A small protein that binds along a beta strand has two chemical problems to solve: pairing backbone amides and carbonyls that would otherwise bond to water, and fitting its side chains to a mixture of greasy and charged neighbours. Here the strand belongs to the 32 kDa beta-galactoside-binding lectin-like protein of Dysidea avara, and the binder is a 63-residue minibinder. All structures and effects on binding come from computation, with no experiment behind them.

Target: MNETQRRTLIYELQMENSISFTNFQTGRGIEAAYTNPKEGRVKIDLYNDKGDIILHFNPRFDEREVVISSQIDGKWPYQRGEKPQRVDGYNFKGREDVTVTFIAKDDYIQILLDGKQFHDYKSGLRISSITTAKFDWSMGSGHGTPAVLKYLAVKFNLAE

Starting binder: LSIEKLDKIFKAANLTEPSNFRMSRKGDYVKVEFEAKDKDGKTVRGVLYYRPEDDDVFIFIIR

Computed backbone of the complex, before any changes:
């Protein structure tokens, strides 16, 4: 089933912005479907049990770029002498529908944007340790159209 | 959709004590609305979709 079909199945529900699972083993997915804000920053964070952010997905409307990184022991890349990854190609049109899918691979997370390959995030961190996904939005300095979460879901196949 | 498969689904989503099932069909999917305990013991409501043809599962929590 593609992401458009999933949006059709998930209708008129008031969604929780966080979801938990036992692990993020190879082949499992997390999908966030939302409507873009007009400004500010969207974030989708994938946490392990220790509260580390294994993958921070951060479309920045003020910079017109997606920042992708990890927070380990409360420290962001610059606090560790590292640089975050910066990725172009995100659709920054306000109020437009966006679907982001994270798929666990053996040693990287595949990121799809509207069902198409966007970026492979390889951090060296243990992907299978991820147990929680969270969606959020932060407004800039003004009043603006917020991000609207449509669903945050876990995807997997029982036959695996 | 068997009890064994439901147990696997809830285990994968770190949910326990599932209850208050409401089942319906939605295209090729079985839709199951449920209540369960999350990892912190809090009662949550959720929806899962299961497709028998290939064991595809899609699950999320609602407010």

At the outset, the binder's fourth strand hydrogen-bonds to the backbone of target Val154, Phe156 and Leu158, while its first helix covers the latter two side chains. Each design is made from, and compared with, the best so far, called the template. Edited residues are the binder's, and the partners named for them are the target's.

The first design is Ala12→Leu/Ile59→Glu. Ala12 rests on Phe156 and pairs with the Thr22 backbone; Ile59 meets Val154 through both backbone and side chain. Relative to the template, this design is predicted to bind far worse. No reliable complex emerges. Crowding at 12 or a buried carboxylate at 59 could each be responsible.

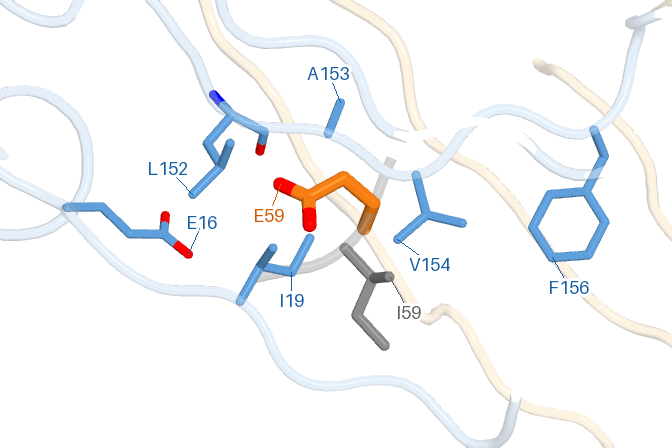
Binder Ile59→Glu near target Val154 and Phe156, with the old side chain gray, the new one orange and target residues blue. Here and below, any dashes link polar atoms that lie close in one sampled model; a bond that most other predictions lack is treated as absent in the text.

In Arg51→Leu/Arg63→Phe, the first arginine has no lasting partner and the second lies against Met15 and Glu16. In silico, affinity declines steeply, and the binder's placement becomes uncertain. Losing positive charge near Glu16 may matter, though the edits cannot be separated.

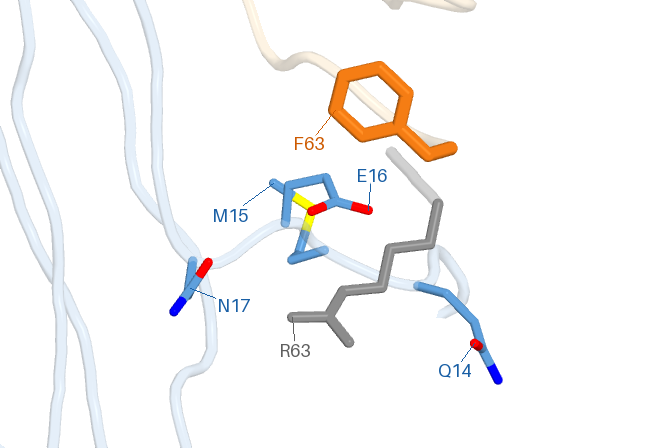
Binder Arg63→Phe beside target Gln14, Met15 and Glu16.

Val57→Thr/Arg63→Leu changes that arginine again, along with a valine that pairs with the Phe156 backbone and touches Phe156 and Leu158. We'd expect much weaker binding than the template's. The model finds no dependable pose. A hydroxyl may suit this greasy patch poorly, or Arg63 may be missed.

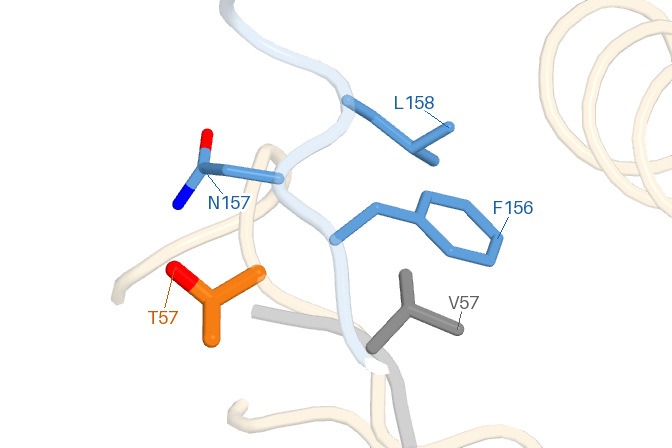
Binder Val57→Thr, overlaid on the template's pose, with target Phe156 and Leu158.

Asp56→Leu replaces a residue that only grazes Phe156 and Asn157. Following this edit, the target is predicted to be bound about as well as by the template, which stays. Leucine is just as peripheral, so it presumably buries little extra surface.

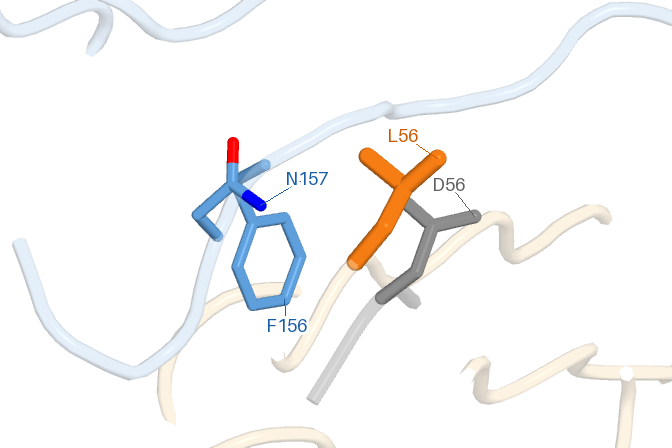
Binder Asp56→Leu beside target Phe156 and Asn157.

Val57→Ile/Ile59→Met alters the strand residues facing Phe156, Leu158 and Val154. This design is expected to bind far worse than the template. It cannot be docked with confidence. Both edits keep nonpolar character, which suggests that shape matters here too.

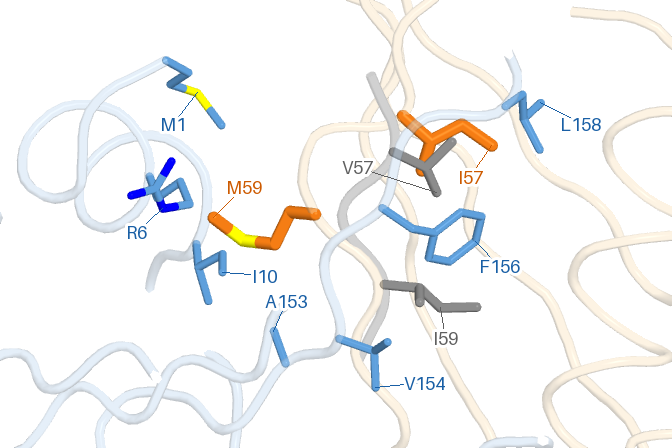
Binder Val57→Ile/Ile59→Met, overlaid on the template's pose, with target Val154, Phe156 and Leu158.

In Lys31→Gln/Phe60→Ser, the lysine has no regular partner and the phenylalanine covers Ala153. Computed affinity is on par with the template's, and neither edit is kept. Gln31 brushes Leu9, Ser60 hydrogen-bonds to the Leu152 backbone, and binder Tyr49 reaches target Ile10. These gains may offset the lost ring.

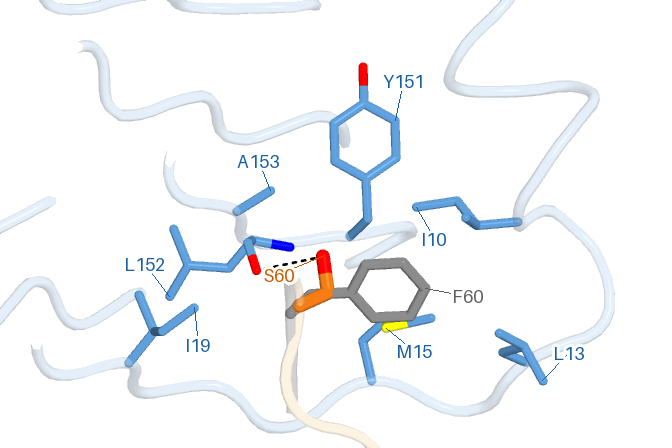
Binder Phe60→Ser near target Tyr151, Leu152 and Ala153.

Phe60→Lys/Ile61→Thr changes the residues lying on Ala153 and Ile19. We'd expect binding to be much weaker than the template's. No trustworthy arrangement is found. Since serine was tolerated at 60, losing the ring seems an insufficient explanation; the new charge or a poorer cover for Ile19 is more plausible.

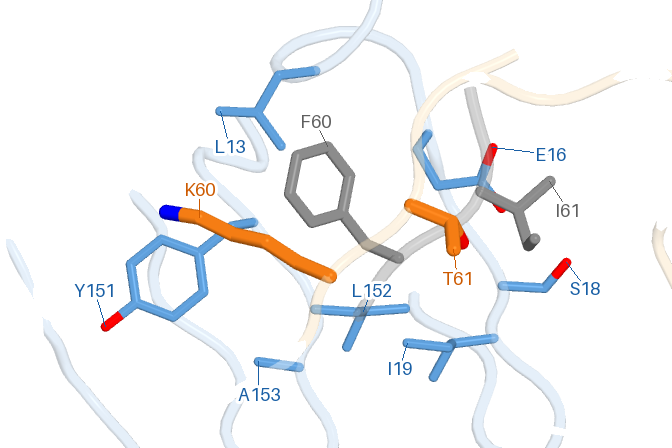
Binder Phe60→Lys/Ile61→Thr near target Ile19, Tyr151 and Ala153.

Phe58→Trp enlarges a ring that sits on Tyr151, Ala153 and Lys155. Following this edit, the target is predicted to be bound better, and the design becomes the template. The indole leaves Tyr151, keeps the other partners and reaches Met1, Arg6 and Glu31, so its broader face likely fills more of this surface. Binder Asp56 now forms a salt bridge with Lys155, binder Tyr29 hydrogen-bonds to the Met1 backbone, and binder Ile59 shifts from Val154 to Phe156.

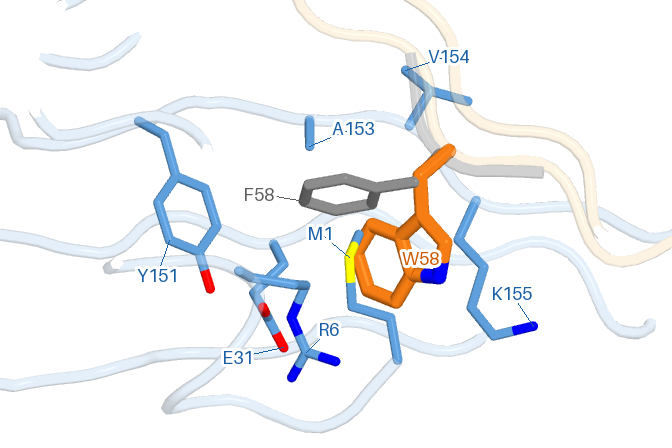
Binder Phe58→Trp among target Met1, Arg6, Glu31, Ala153 and Lys155.

In Ile9→Met/Phe60→Met, Ile9 touches Phe156 and Leu158, while Phe60 now spans Met1, Ile10, Met15, Tyr151 and Ala153. This design is predicted to bind about the same as the template, which is retained. Met9 keeps both partners, and Met60 holds only Tyr151 and Ala153. Binder Asn14 gains hydrogen bonds to Ser20 and Phe21 as contacts with target Thr22 fade, perhaps an even trade.

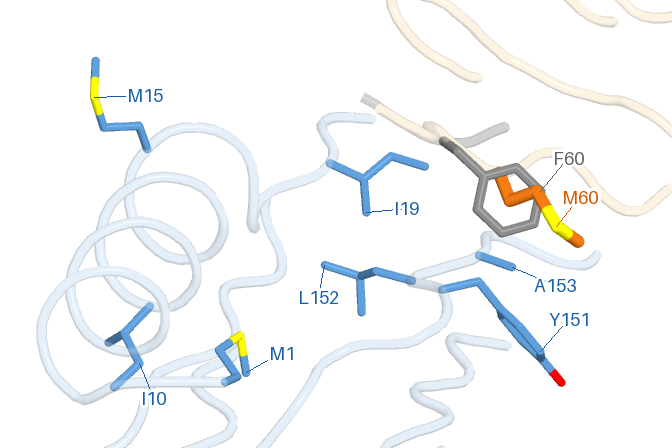
Binder Phe60→Met near target Met15, Tyr151 and Ala153.

Lys5→Met/Lys39→Tyr replaces lysines that lean on Leu158 and Ser20. In silico, affinity declines relative to the template. The new side chains keep those partners, but binder Ala12 and Asn14 lose contacts with Thr22, and binder Lys26 leaves Leu9. The previous design lost these too without penalty, so they do not fully explain the drop.

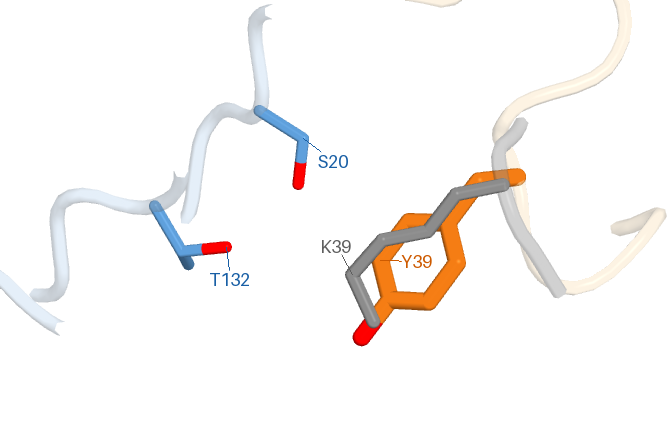
Binder Lys39→Tyr near target Ser20 and Thr132.

Lys39→Arg/Phe60→His revisits the Ser20 contact and the ring over Tyr151 and Ala153. We'd expect far weaker binding than the template's. The complex is no longer predicted with confidence. Histidine, like lysine, may sit badly at 60, but neither is tested alone.

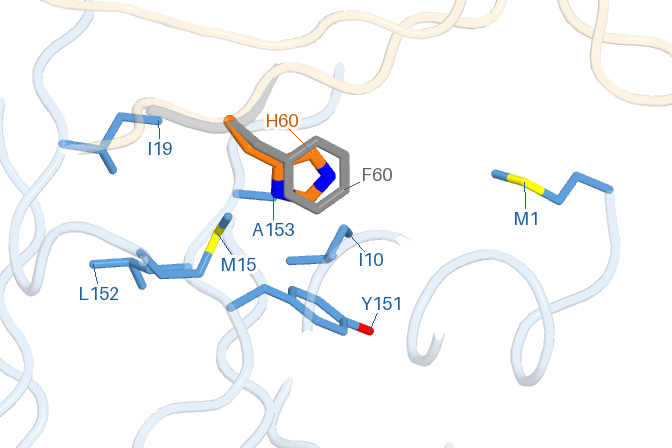
Binder Phe60→His near target Met15, Tyr151 and Ala153.

In Asp55→Lys/Ile59→Leu, Asp55 pairs with the Leu158 backbone and touches Leu158 and Ala159; Ile59 pairs with Val154 and touches Phe156. The target is predicted to be bound better, and both edits enter the template. The backbone bonds persist, and Leu59 still meets Phe156, though Lys55 gives up the side-chain contacts. Binder Leu1 reaches Leu158, Ala13 reaches Phe156 and Asn14 bonds to Ser20, while binder Val57 slips off the Phe156 ring and Asp54 releases Asn157. The helix may be seating better, through either edit.

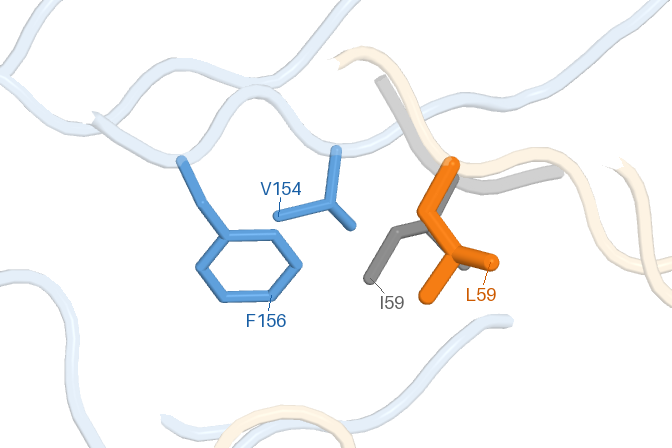
Binder Ile59→Leu with target Val154 and Phe156.

Trp58→Tyr/Ile62→Phe changes the indole spanning Met1, Arg6, Glu31 and Ala153 through Lys155, plus an isoleucine on Leu13 and Met15. Relative to the template, this design is predicted to bind worse. Tyr58 retains only Lys155 and Phe62 only Met15, and binder Arg63 loses its backbone pairing with Gln14. The shrunken footprint at 58 fits the earlier advantage of tryptophan over phenylalanine.

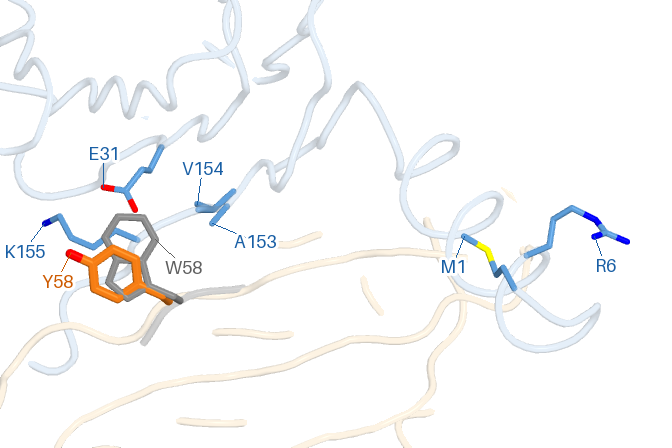
Binder Trp58→Tyr among target Glu31, Ala153 and Lys155.

Ala13→Gln lengthens a helix residue whose methyl group meets Phe156. In silico, affinity falls sharply, and no credible pose remains. This lone edit suggests that a long polar side chain cannot fit where the helix closes over the ring.

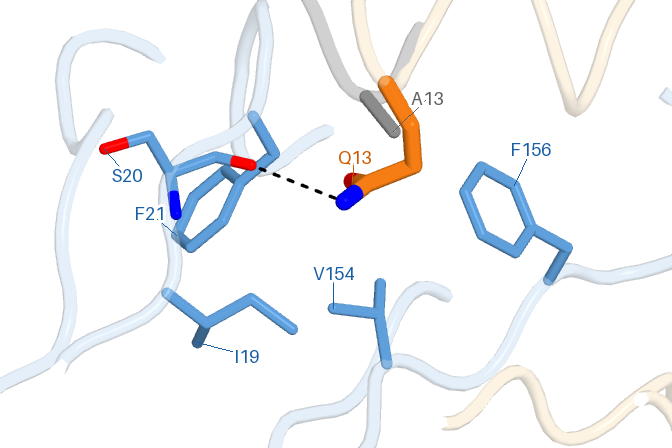
Binder Ala13→Gln near target Phe21, Val154 and Phe156.

In Val44→Lys/Asp54→Thr, the valine has no steady partner and the aspartate only skims Met1 and Leu158. We'd expect stronger binding than the template's, so both edits carry forward. Lys44 lies along Glu16 and forms a salt bridge with it, and Thr54 makes a backbone hydrogen bond to Asn157. Binder Asp56 also bonds to Asn157, and binder Lys8 and Tyr50 engage Leu158. The added polar pairings plausibly outweigh losses that include binder Leu1's contact with Leu158.

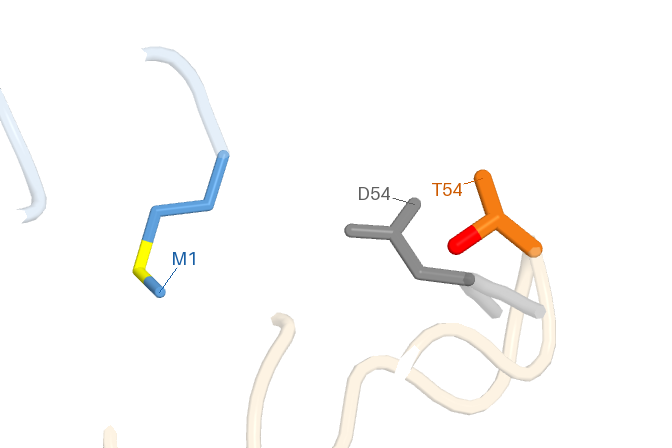
Binder Asp54→Thr with target Met1.

Asp56→Asn/Leu59→Met alters the aspartate bonded to Lys155 and Asn157, and the leucine now lying on Val154. The target is predicted to be bound worse than by the template. Asn56 keeps the Asn157 bond but cannot form the salt bridge, Met59 keeps only its backbone pairing, and binder Asn14 loses its bonds to Ser20 and Phe21. The charge at 56, dispensable earlier, may count now that it pairs with Lys155; methionine may also fit poorly.

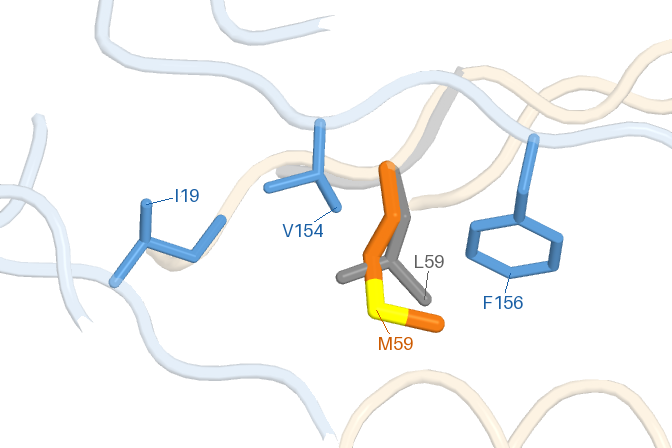
Binder Leu59→Met near target Ile19, Val154 and Phe156.

Thr54→Ser/Asp56→Thr changes both residues bonded to Asn157, the second also paired with Lys155. This design is expected to bind far worse than the template. Ser54 merely brushes Asn157, Thr56 touches Lys155 without a salt bridge, and binder Lys8 lets go of the Leu158 backbone. The likely cause is the loss of this whole polar network.

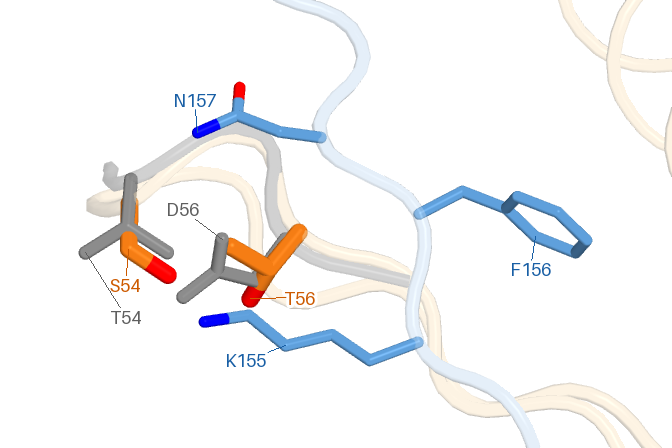
Binder Thr54→Ser/Asp56→Thr beside target Lys155, Phe156 and Asn157.

In Phe60→Ile/Ile61→Leu, Phe60 covers Ile10, Met15, Tyr151 and Ala153, while Ile61 pairs with the Glu16 backbone and touches Glu16 and Ile19. Computed affinity improves, and the design becomes the template. Ile60 keeps just Tyr151 and Ala153, and Leu61 preserves its predecessor's partners. With contacts lost elsewhere too, the interface offers no clear reason, although isoleucine's preference for strands could help.

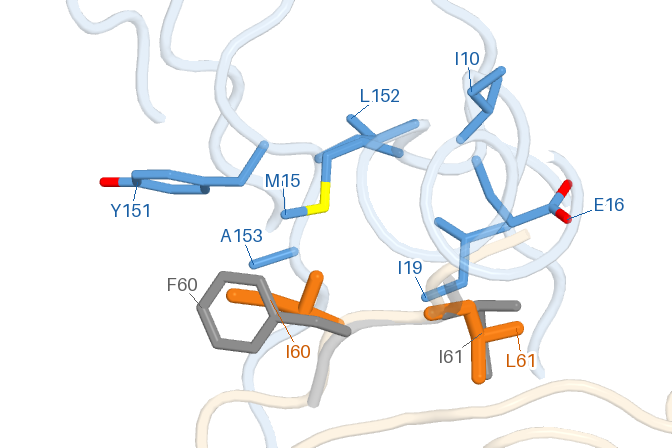
Binder Phe60→Ile/Ile61→Leu near target Glu16, Ile19, Tyr151 and Ala153.

This last design is the best overall, predicted to bind far better than the start and with a confidently modelled interface. It carries Val44→Lys/Asp54→Thr/Asp55→Lys/Phe58→Trp/Ile59→Leu/Phe60→Ile/Ile61→Leu.

Final binder: LSIEKLDKIFKAANLTEPSNFRMSRKGDYVKVEFEAKDKDGKTKRGVLYYRPETKDVWLILIR

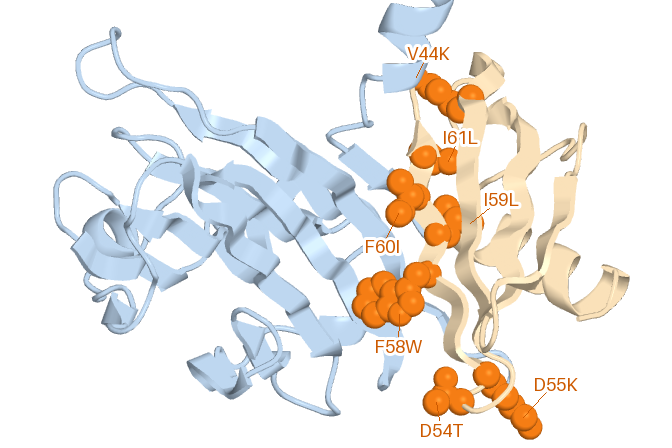
The final complex, with the target pale blue, the binder pale orange and side chains that differ from the start as orange spheres.

For this target, the predictions favor a binder strand whose positions 55, 57, 59 and 61 pair with the backbone of target Leu158, Phe156, Val154 and Glu16. They favor closely fitted aliphatic side chains at 57, 59 and 61, here valine and leucines, with a helix covering Phe156 and Leu158 through a nonpolar residue at 9 and alanines at 12 and 13. Position 58 does best with tryptophan across Glu31, Ala153 and Lys155, the only gain traced to a single edit. Position 60 needs no ring, and isoleucine serves over Tyr151 and Ala153. Around this core, the models prefer matched polar partners: binder Lys44 for Glu16, Asp56 for Lys155 and Asn157, Thr54 for Asn157, and Asn14 for Ser20 and Phe21.

The clearest thing to avoid is a long polar side chain at 13. With less certainty, because these edits came in pairs, the predictions also disfavor bulk at 12, departures from valine at 57, glutamate or methionine at 59, a smaller ring at 58, lysine or histidine at 60, threonine at 61, nonpolar replacements for Arg63, and removing Asp56's charge once it pairs with Lys155.